# Substitutions in a minibinder against a Nitrospinota PpiC domain

A lone tyrosine supplied the only aromatic ring in a mostly helical site otherwise made of aliphatic, polar and charged side chains. The site belonged to a PpiC domain-containing protein from Nitrospinota, and the binder set against it was a minibinder of 79 residues.

Target sequence, possibly one domain of the full protein: MVGFSHQIQVRHIVVDKPEVAELLKSTINEVKNAAGRVKMLMRLAEKYSLCPSKEDGGNLGWIVLAEDDPRKKAPDPVLENRELEDLIRDAVKKMLINRGELYGPVKTGQGHHLIIISNEFGAERSTEFTGSAL

Starting binder: NNSDTEAEKEEKFLALTKAAIKVVGYAYAIKASKGKDKKDKRKIRKALRRFLRLYKKGGVPKKVAKEYKRIVLEAVANQ

This is the structural model for those sequences.
Amino acid sequence: MVGFSHQIQVRHIVVDKPEVAELLKSTINEVKNAAGRVKMLMRLAEKYSLCPSKEDGGNLGWIVLAEDDPRKKAPDPVLENRELEDLIRDAVKKMLINRGELYGPVKTGQGHHLIIISNEFGAERSTEFTGSAL
Amino acid sequence: NNSDTEAEKEEKFLALTKAAIKVVGYAYAIKASKGKDKKDKRKIRKALRRFLRLYKKGGVPKKVAKEYKRIVLEAVANQ
């Protein structure tokens, strides 16, 4: 019987100047609720992100954190930016990223990233946000 | 501006954010040219004046606005 993999939907903004990342972080963190922070990040990504994902509110897609397919030993990499994917996976493992809370800035070869988990399935840690409207 | 809608508050946020980003961008351009392009110095002064005008108008939460001002003024001073 095949169950559901543990997955997170991630969004980001990437900029080339760390001061810009800090300005955007301050803007997003002023929004007090999780859905509002995701919407603000999406709007700022559309204006300022250097990544093509800006055209979909910074959406990087779904990262599989735990594969429940018995034929697989570990989840396949999903993101083109493998350095970013490794940073996200490590932050999740260390409990440094909470759903709907901004993580970063973190630096990769692309620049300075602000990251948010906009949705999640198969989680042990949170059930309060399950909608795809974000 | 107690009468501002949520959309109007958000637009004021974005305007101040955009103005701050412009100042930071010109500060980087001055650093890259080692201060030799006089047009960049004129541009950063104009961008800073606009940022400060928007800052003084208010409508952005004070904690965020003060953080923006700190970042902006540091960027200008470090050129």

All structures and binding outcomes described here were predicted by computation, and none was measured.

In the starting model, binder helix 1 ran across the site, from target M40 and R43, past the tyrosine, Y48, to K17 and E19. Binder helix 3 lay along the target helix that carries E19, E22, L23, S26, T27 and E30. Each design made one substitution in the incumbent, the best binder up to that point, and was compared with it.

## E to G at position 10

Changing E to G at position 10 made the modelled interaction much weaker. In binder helix 1, E10 had rested against target M40 and R43 and formed a salt bridge with the arginine. Glycine only grazed the two residues. The lost charge pair and packing were the likely causes, perhaps compounded by glycine's tendency to loosen a helix.

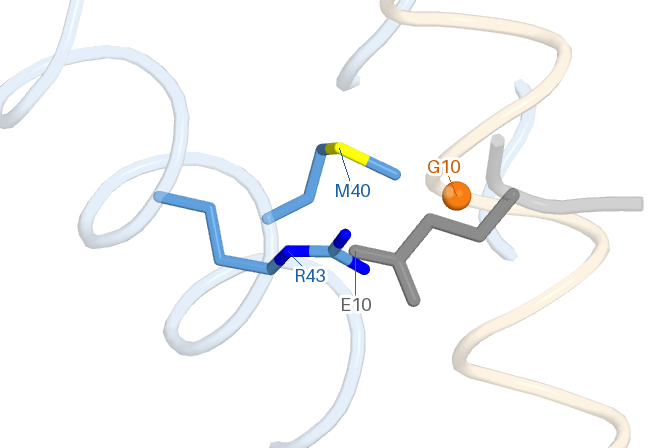
E to G at position 10, with the old side chain in gray, the new residue in orange, and target M40 and R43 in blue. Each close-up shows one of several predicted models, with close polar atoms joined by dashes; only those that persist from model to model count as bonds in the text.

## P to T at position 61

With P to T at position 61, the predicted interaction weakened. The proline, in a binder loop, had leaned on target E30. Threonine kept no lasting contact with the target, and the binder settled in a different pose. Its branched side chain may have suited the loop poorly.

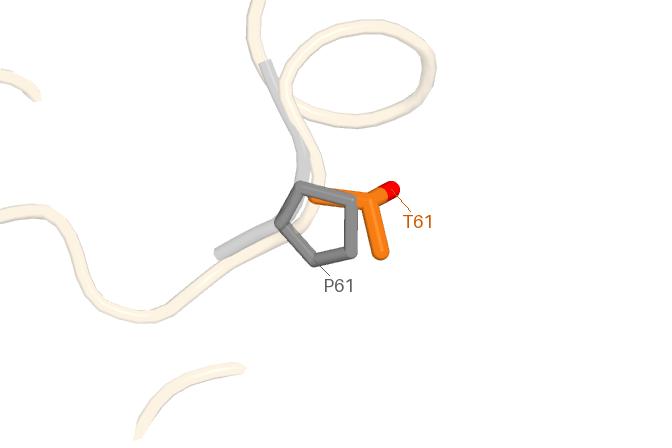
P to T at position 61, with the old binder laid onto the new pose and no target residue near enough to draw.

## L to E at position 14

The design with L to E at position 14 had a weaker modelled interaction than the incumbent. This helix 1 leucine had lain against target R43. Glutamate formed a salt bridge with that arginine instead, while the hydrogen bond from binder T17 to target T27 disappeared. The new charge pair apparently did not repay those losses, possibly because binder E10 and E11 already paired with R43.

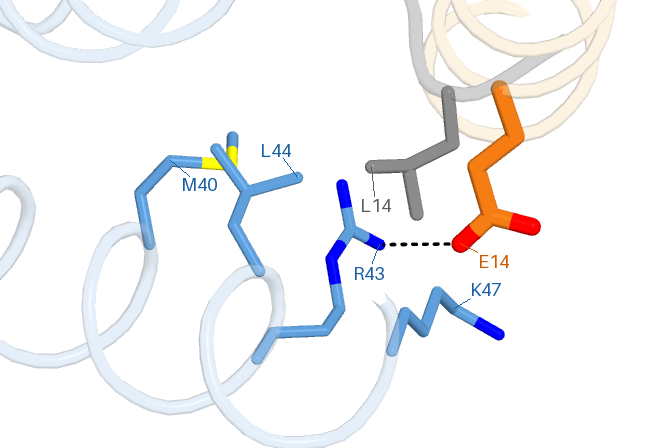
L to E at position 14, beside target M40, R43, L44 and K47.

## I to R at position 71

Substituting I to R at position 71 weakened the computed interaction sharply. From helix 3, isoleucine had covered target E19, E22 and L23. Arginine retained E22 and L23 but left E19 for S26, to which it hydrogen bonded.

Elsewhere, binder Y28 gained packing with target P18, and binder Y68 with T27. However, binder F13 left target E30, and the hydrogen bonds from binder T17 to T27 and from binder Y28 to E19 were lost. A long, charged side chain seemed to disturb the fit well beyond its own position.

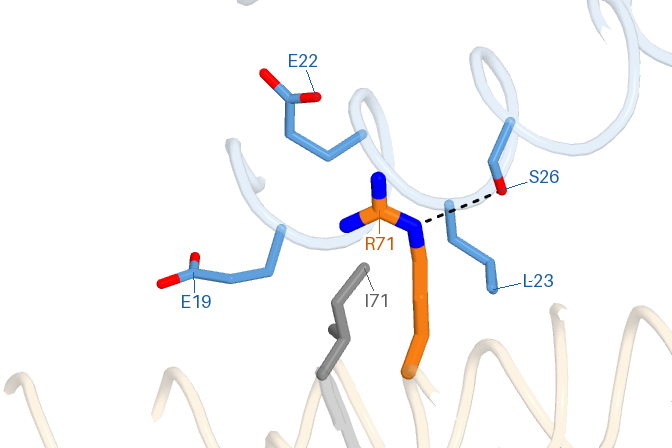
I to R at position 71, with target E19, E22, L23 and S26.

## E to R at position 74

After E to R at position 74, the modelled interaction became much stronger, and this design became the incumbent. Neither side chain held a steady contact with the target from this helix 3 position, so direct contacts did not explain the gain. Longer-range electrostatics offered a plausible reason: helix 3 faced target E19 and E22, and reversing the charge could have turned repulsion into attraction.

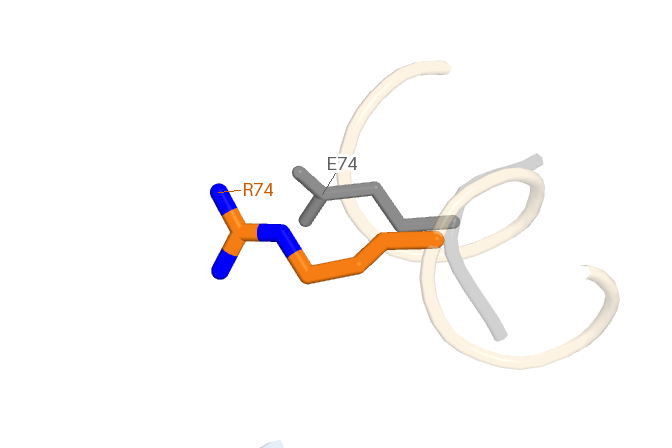
E to R at position 74, with no target residue close enough to be drawn.

## K to T at position 18

A much weaker predicted interaction followed K to T at position 18. Lysine, in helix 1, had only brushed target Y48, whereas threonine formed a hydrogen bond to it. The contacts therefore did not account for the drop. Threonine's lower preference for helices, or the missing positive charge, may have mattered more than the added bond.

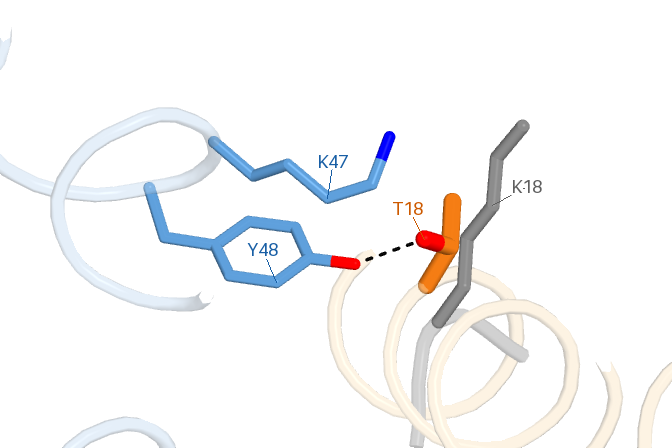
K to T at position 18, next to target K47 and Y48.

## T to W at position 17

T to W at position 17 left the modelled interaction far weaker. The helix 1 threonine had hydrogen bonded to target T27, and with tryptophan the binder could no longer be placed reliably. The large double ring probably did not fit between the binder helix and the target surface.

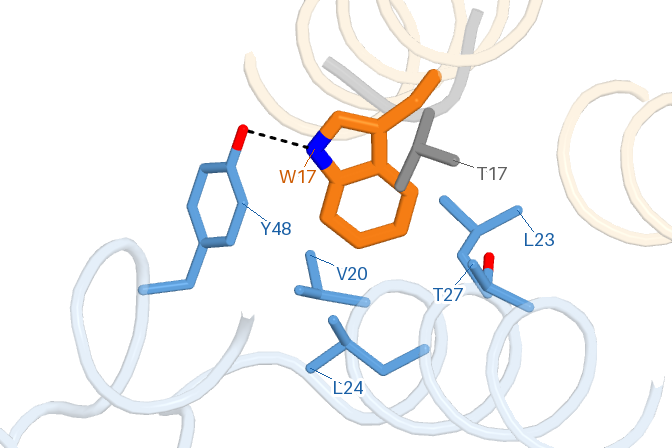
T to W at position 17, with target V20, L23, L24, T27 and Y48.

## K to W at position 18

The computed interaction weakened greatly with K to W at position 18. Tryptophan turned lysine's glancing contact with target Y48 into packing, and binder Y68 gained contact with target S26, neither of which explained the result. Two very different replacements had now engaged Y48 more closely and fared poorly, suggesting that lysine's charge or flexibility was worth more than that contact.

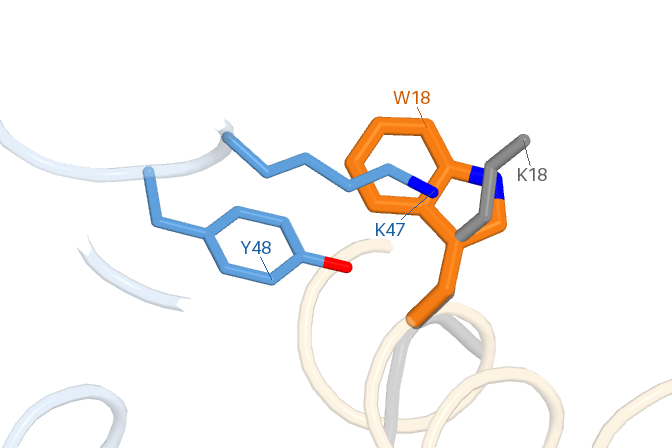
K to W at position 18, beside target K47 and Y48.

## P to A at position 61

P to A at position 61 left the predicted interaction about the same, and the incumbent stayed. In this background the loop proline only skimmed target E30, as did alanine, while binder L14 picked up contact with target M40. The proline ring thus seemed dispensable, although the earlier threonine design had shown that not every replacement was tolerated.

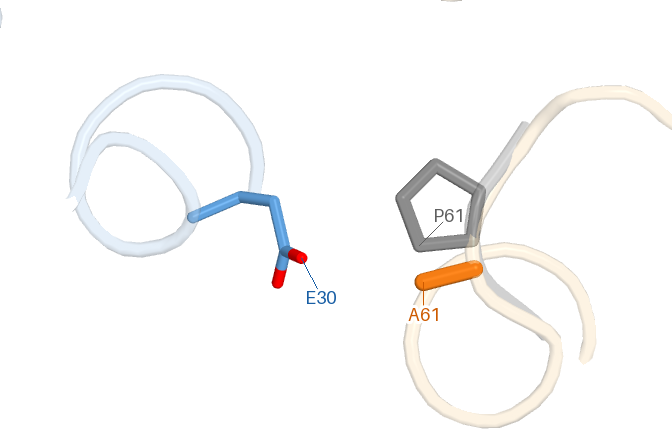
P to A at position 61, near target E30.

## Y to Q at position 28

Exchanging Y to Q at position 28 gave a far weaker modelled interaction. The helix 1 tyrosine had lain across target K17 and E19 and hydrogen bonded to E19. Glutamine kept only K17, and a new contact between binder Y68 and target S26 did not compensate. Tyrosine probably served two purposes here, offering a broad ring for packing and holding a hydroxyl within reach of the glutamate.

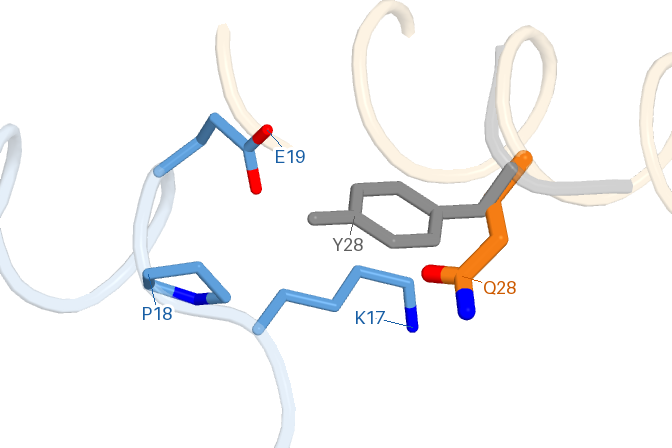
Y to Q at position 28, with target K17, P18 and E19.

## F to Q at position 13

With F to Q at position 13, the modelled interaction grew stronger, and Q13 joined R74 in the incumbent. Glutamine sat against target T27 and E30, just as phenylalanine had from helix 1. Elsewhere, binder E11 gained a salt bridge with target R43, L14 met target M40, and Y68 met target S26. A polar amide may have suited this polar patch better than an aromatic ring, or allowed the helix to settle more favorably.

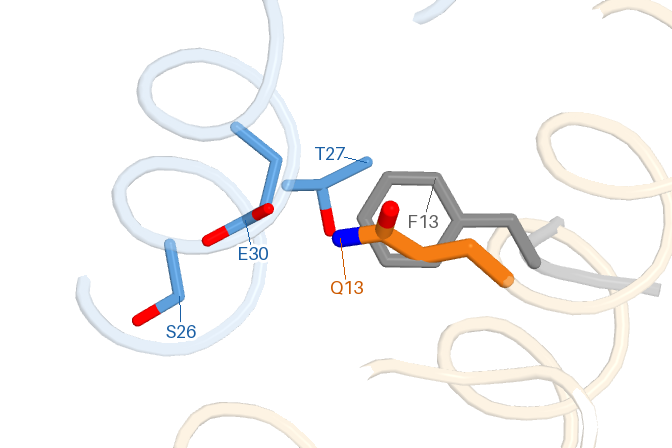
F to Q at position 13, alongside target S26, T27 and E30.

## Y to T at position 68

The predicted interaction was essentially unchanged by Y to T at position 68, which was not carried forward. From helix 3, tyrosine had contacted target L23 and S26 and hydrogen bonded to T27. Threonine retained only L23. Binder K18 also came against target K47, and Q13 lost target E30. Touching L23 may have been the useful part of tyrosine's role, with its hydrogen bond adding little.

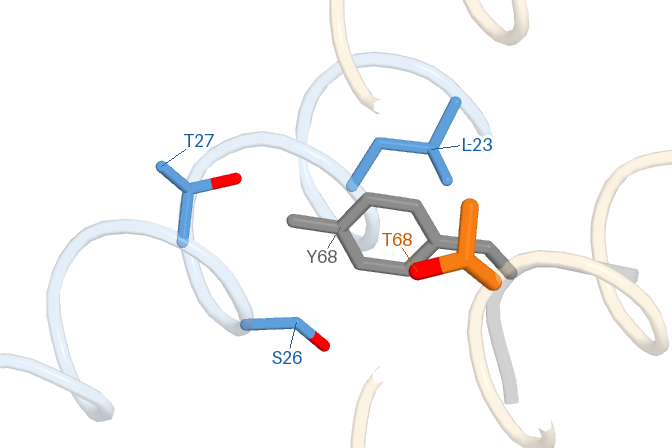
Y to T at position 68, with target L23, S26 and T27.

## L to P at position 14

L to P at position 14 severely weakened the computed interaction. The incumbent's leucine had rested on target M40, but proline made no persistent contact and the binder adopted another pose. Proline lacks the backbone amide hydrogen that a helix uses for bonding, so it probably distorted helix 1 as well as removing a nonpolar contact.

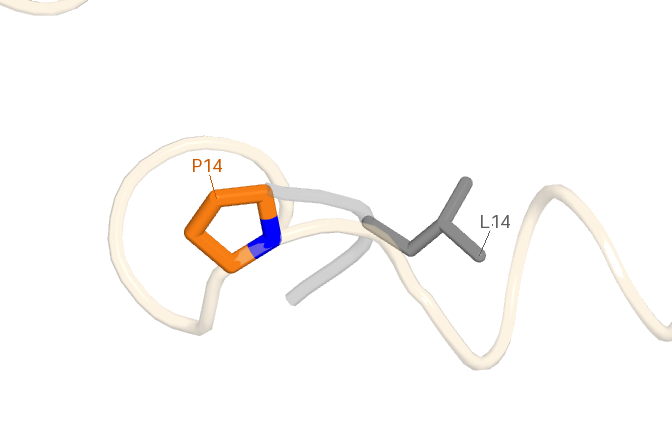
L to P at position 14, with the old binder overlaid on the new pose and no target residue within drawing distance.

## A to W at position 20

The modelled interaction was far weaker with A to W at position 20. Alanine's methyl group, on helix 1, had sat directly against target L23. The tryptophan design had no dependable pose from which to read contacts. The helices likely approached too closely here to admit a large ring.

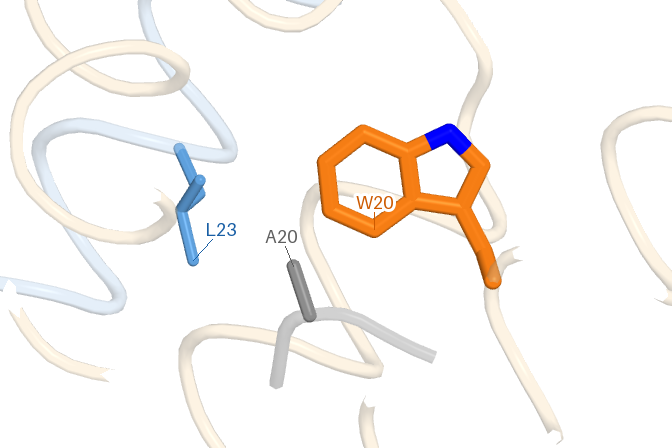
A to W at position 20, with the variant laid onto the earlier design's pose beside target L23.

## A to F at position 20

A to F at position 20 also made the predicted interaction much weaker. Where alanine had fitted against target L23, phenylalanine left the binder's placement uncertain. Even a single ring appeared to be too much, which supported the idea of a tight limit on size.

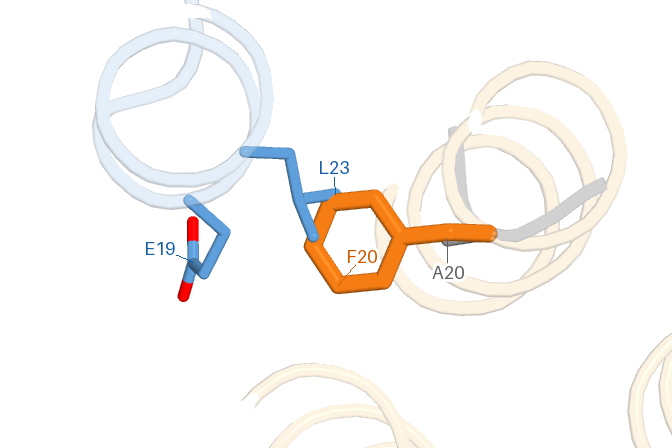
A to F at position 20, with the variant overlaid on the earlier design's pose near target L23.

## V to N at position 64

Under V to N at position 64, the modelled interaction held roughly level, so the incumbent kept its valine. That helix 3 residue had pressed against target E30. Asparagine instead hydrogen bonded to the backbone and side chain of target S26, while binder P61 closed onto E30. The polar contacts seemed an even trade for the packing, perhaps because forming them meant giving up bonds to water.

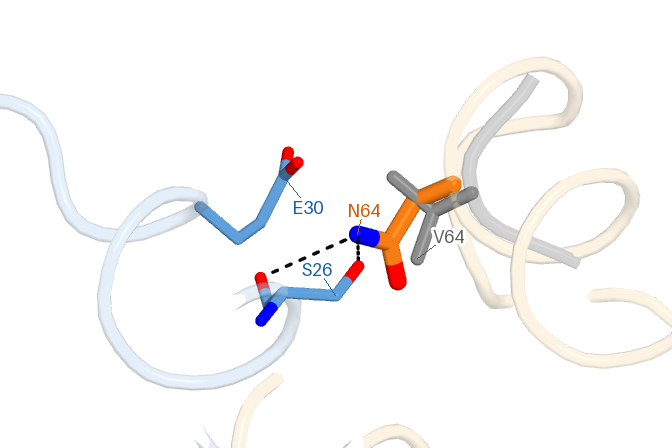
V to N at position 64, with target S26 and E30.

## T to L at position 17

Changing T to L at position 17 strengthened the modelled interaction, and the substitution was carried forward. Threonine's hydrogen bond to target T27 gave way to packing against L23, L24 and T27. Binder P61 gained target E30 and V64 gained S26, while Q13 lost E30 and Y68 lost S26. Leucine probably filled a largely nonpolar space that threonine had underfilled and tryptophan had overcrowded, and its preference for helices may also have helped.

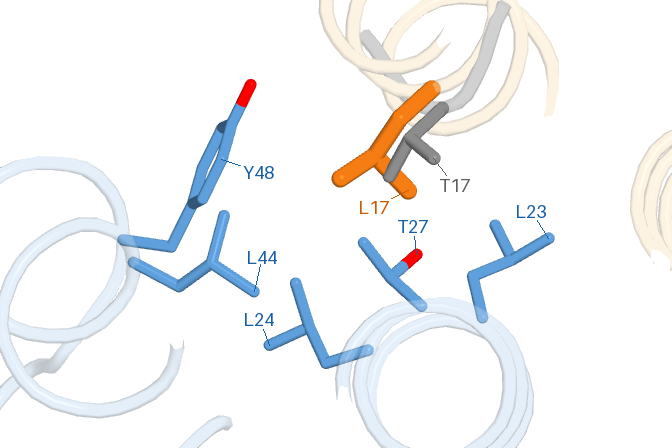
T to L at position 17, among target L23, L24, T27, L44 and Y48.

## I to K at position 71

I to K at position 71 produced a much weaker computed interaction. Isoleucine had lain against target E19, E22 and L23, whereas lysine found no steady partner. Binder V24 also lost target E19, and binder R70 lost its salt bridge with E22. Together with the arginine design, this suggested that the position needed compact nonpolar packing despite the acids around it.

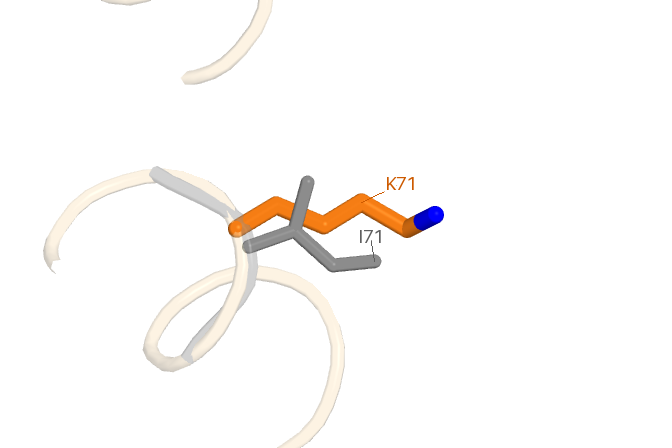
I to K at position 71, with the old binder laid onto the new pose and no target residue close enough to show.

## The final incumbent

The best design carried E to R at position 74, F to Q at position 13 and T to L at position 17. Its modelled interaction was far stronger than that of the starting binder, and its interface was predicted with confidence.

Final binder: NNSDTEAEKEEKQLALLKAAIKVVGYAYAIKASKGKDKKDKRKIRKALRRFLRLYKKGGVPKKVAKEYKRIVLRAVANQ

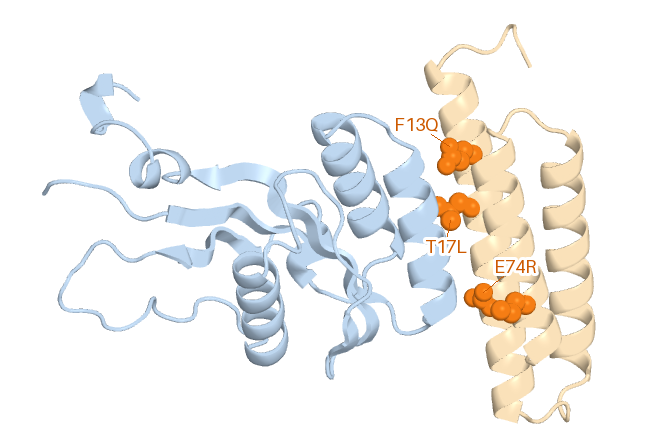
The whole final complex, with the target in pale blue, the binder in pale orange and the side chains that differ from the start as orange spheres.

## What this target wanted from a binder

The predictions favored a closely fitted nonpolar center around target L23, with a medium aliphatic side chain at binder position 17, a very small one at 20 and isoleucine at 71. Binder I21 and V24, which were never varied, extended this surface over target V20, with I21 reaching Y48. At one end, binder Y28 supplied a ring and a hydrogen bond for target E19. At the other, an acid at position 10 and leucine at 14 engaged target M40 and R43.

Around that center, the models preferred glutamine to phenylalanine at position 13 and arginine to glutamate at 74. In the final complex, binder R70 and R74 both formed salt bridges with target E22. Lysine was the best residue tried at position 18, although it ended up near the like charge of target K47. Alanine at 61, asparagine at 64 and threonine at 68 were each tolerated without gain.

The predictions disfavored bulky rings at positions 17 and 20, long basic side chains at 71, glycine at 10, proline or glutamate at 14, and threonine at 61. They also argued against choosing a residue merely to add a hydrogen bond or salt bridge, since such additions at 14, 18 and 71 all came with weaker modelled interactions.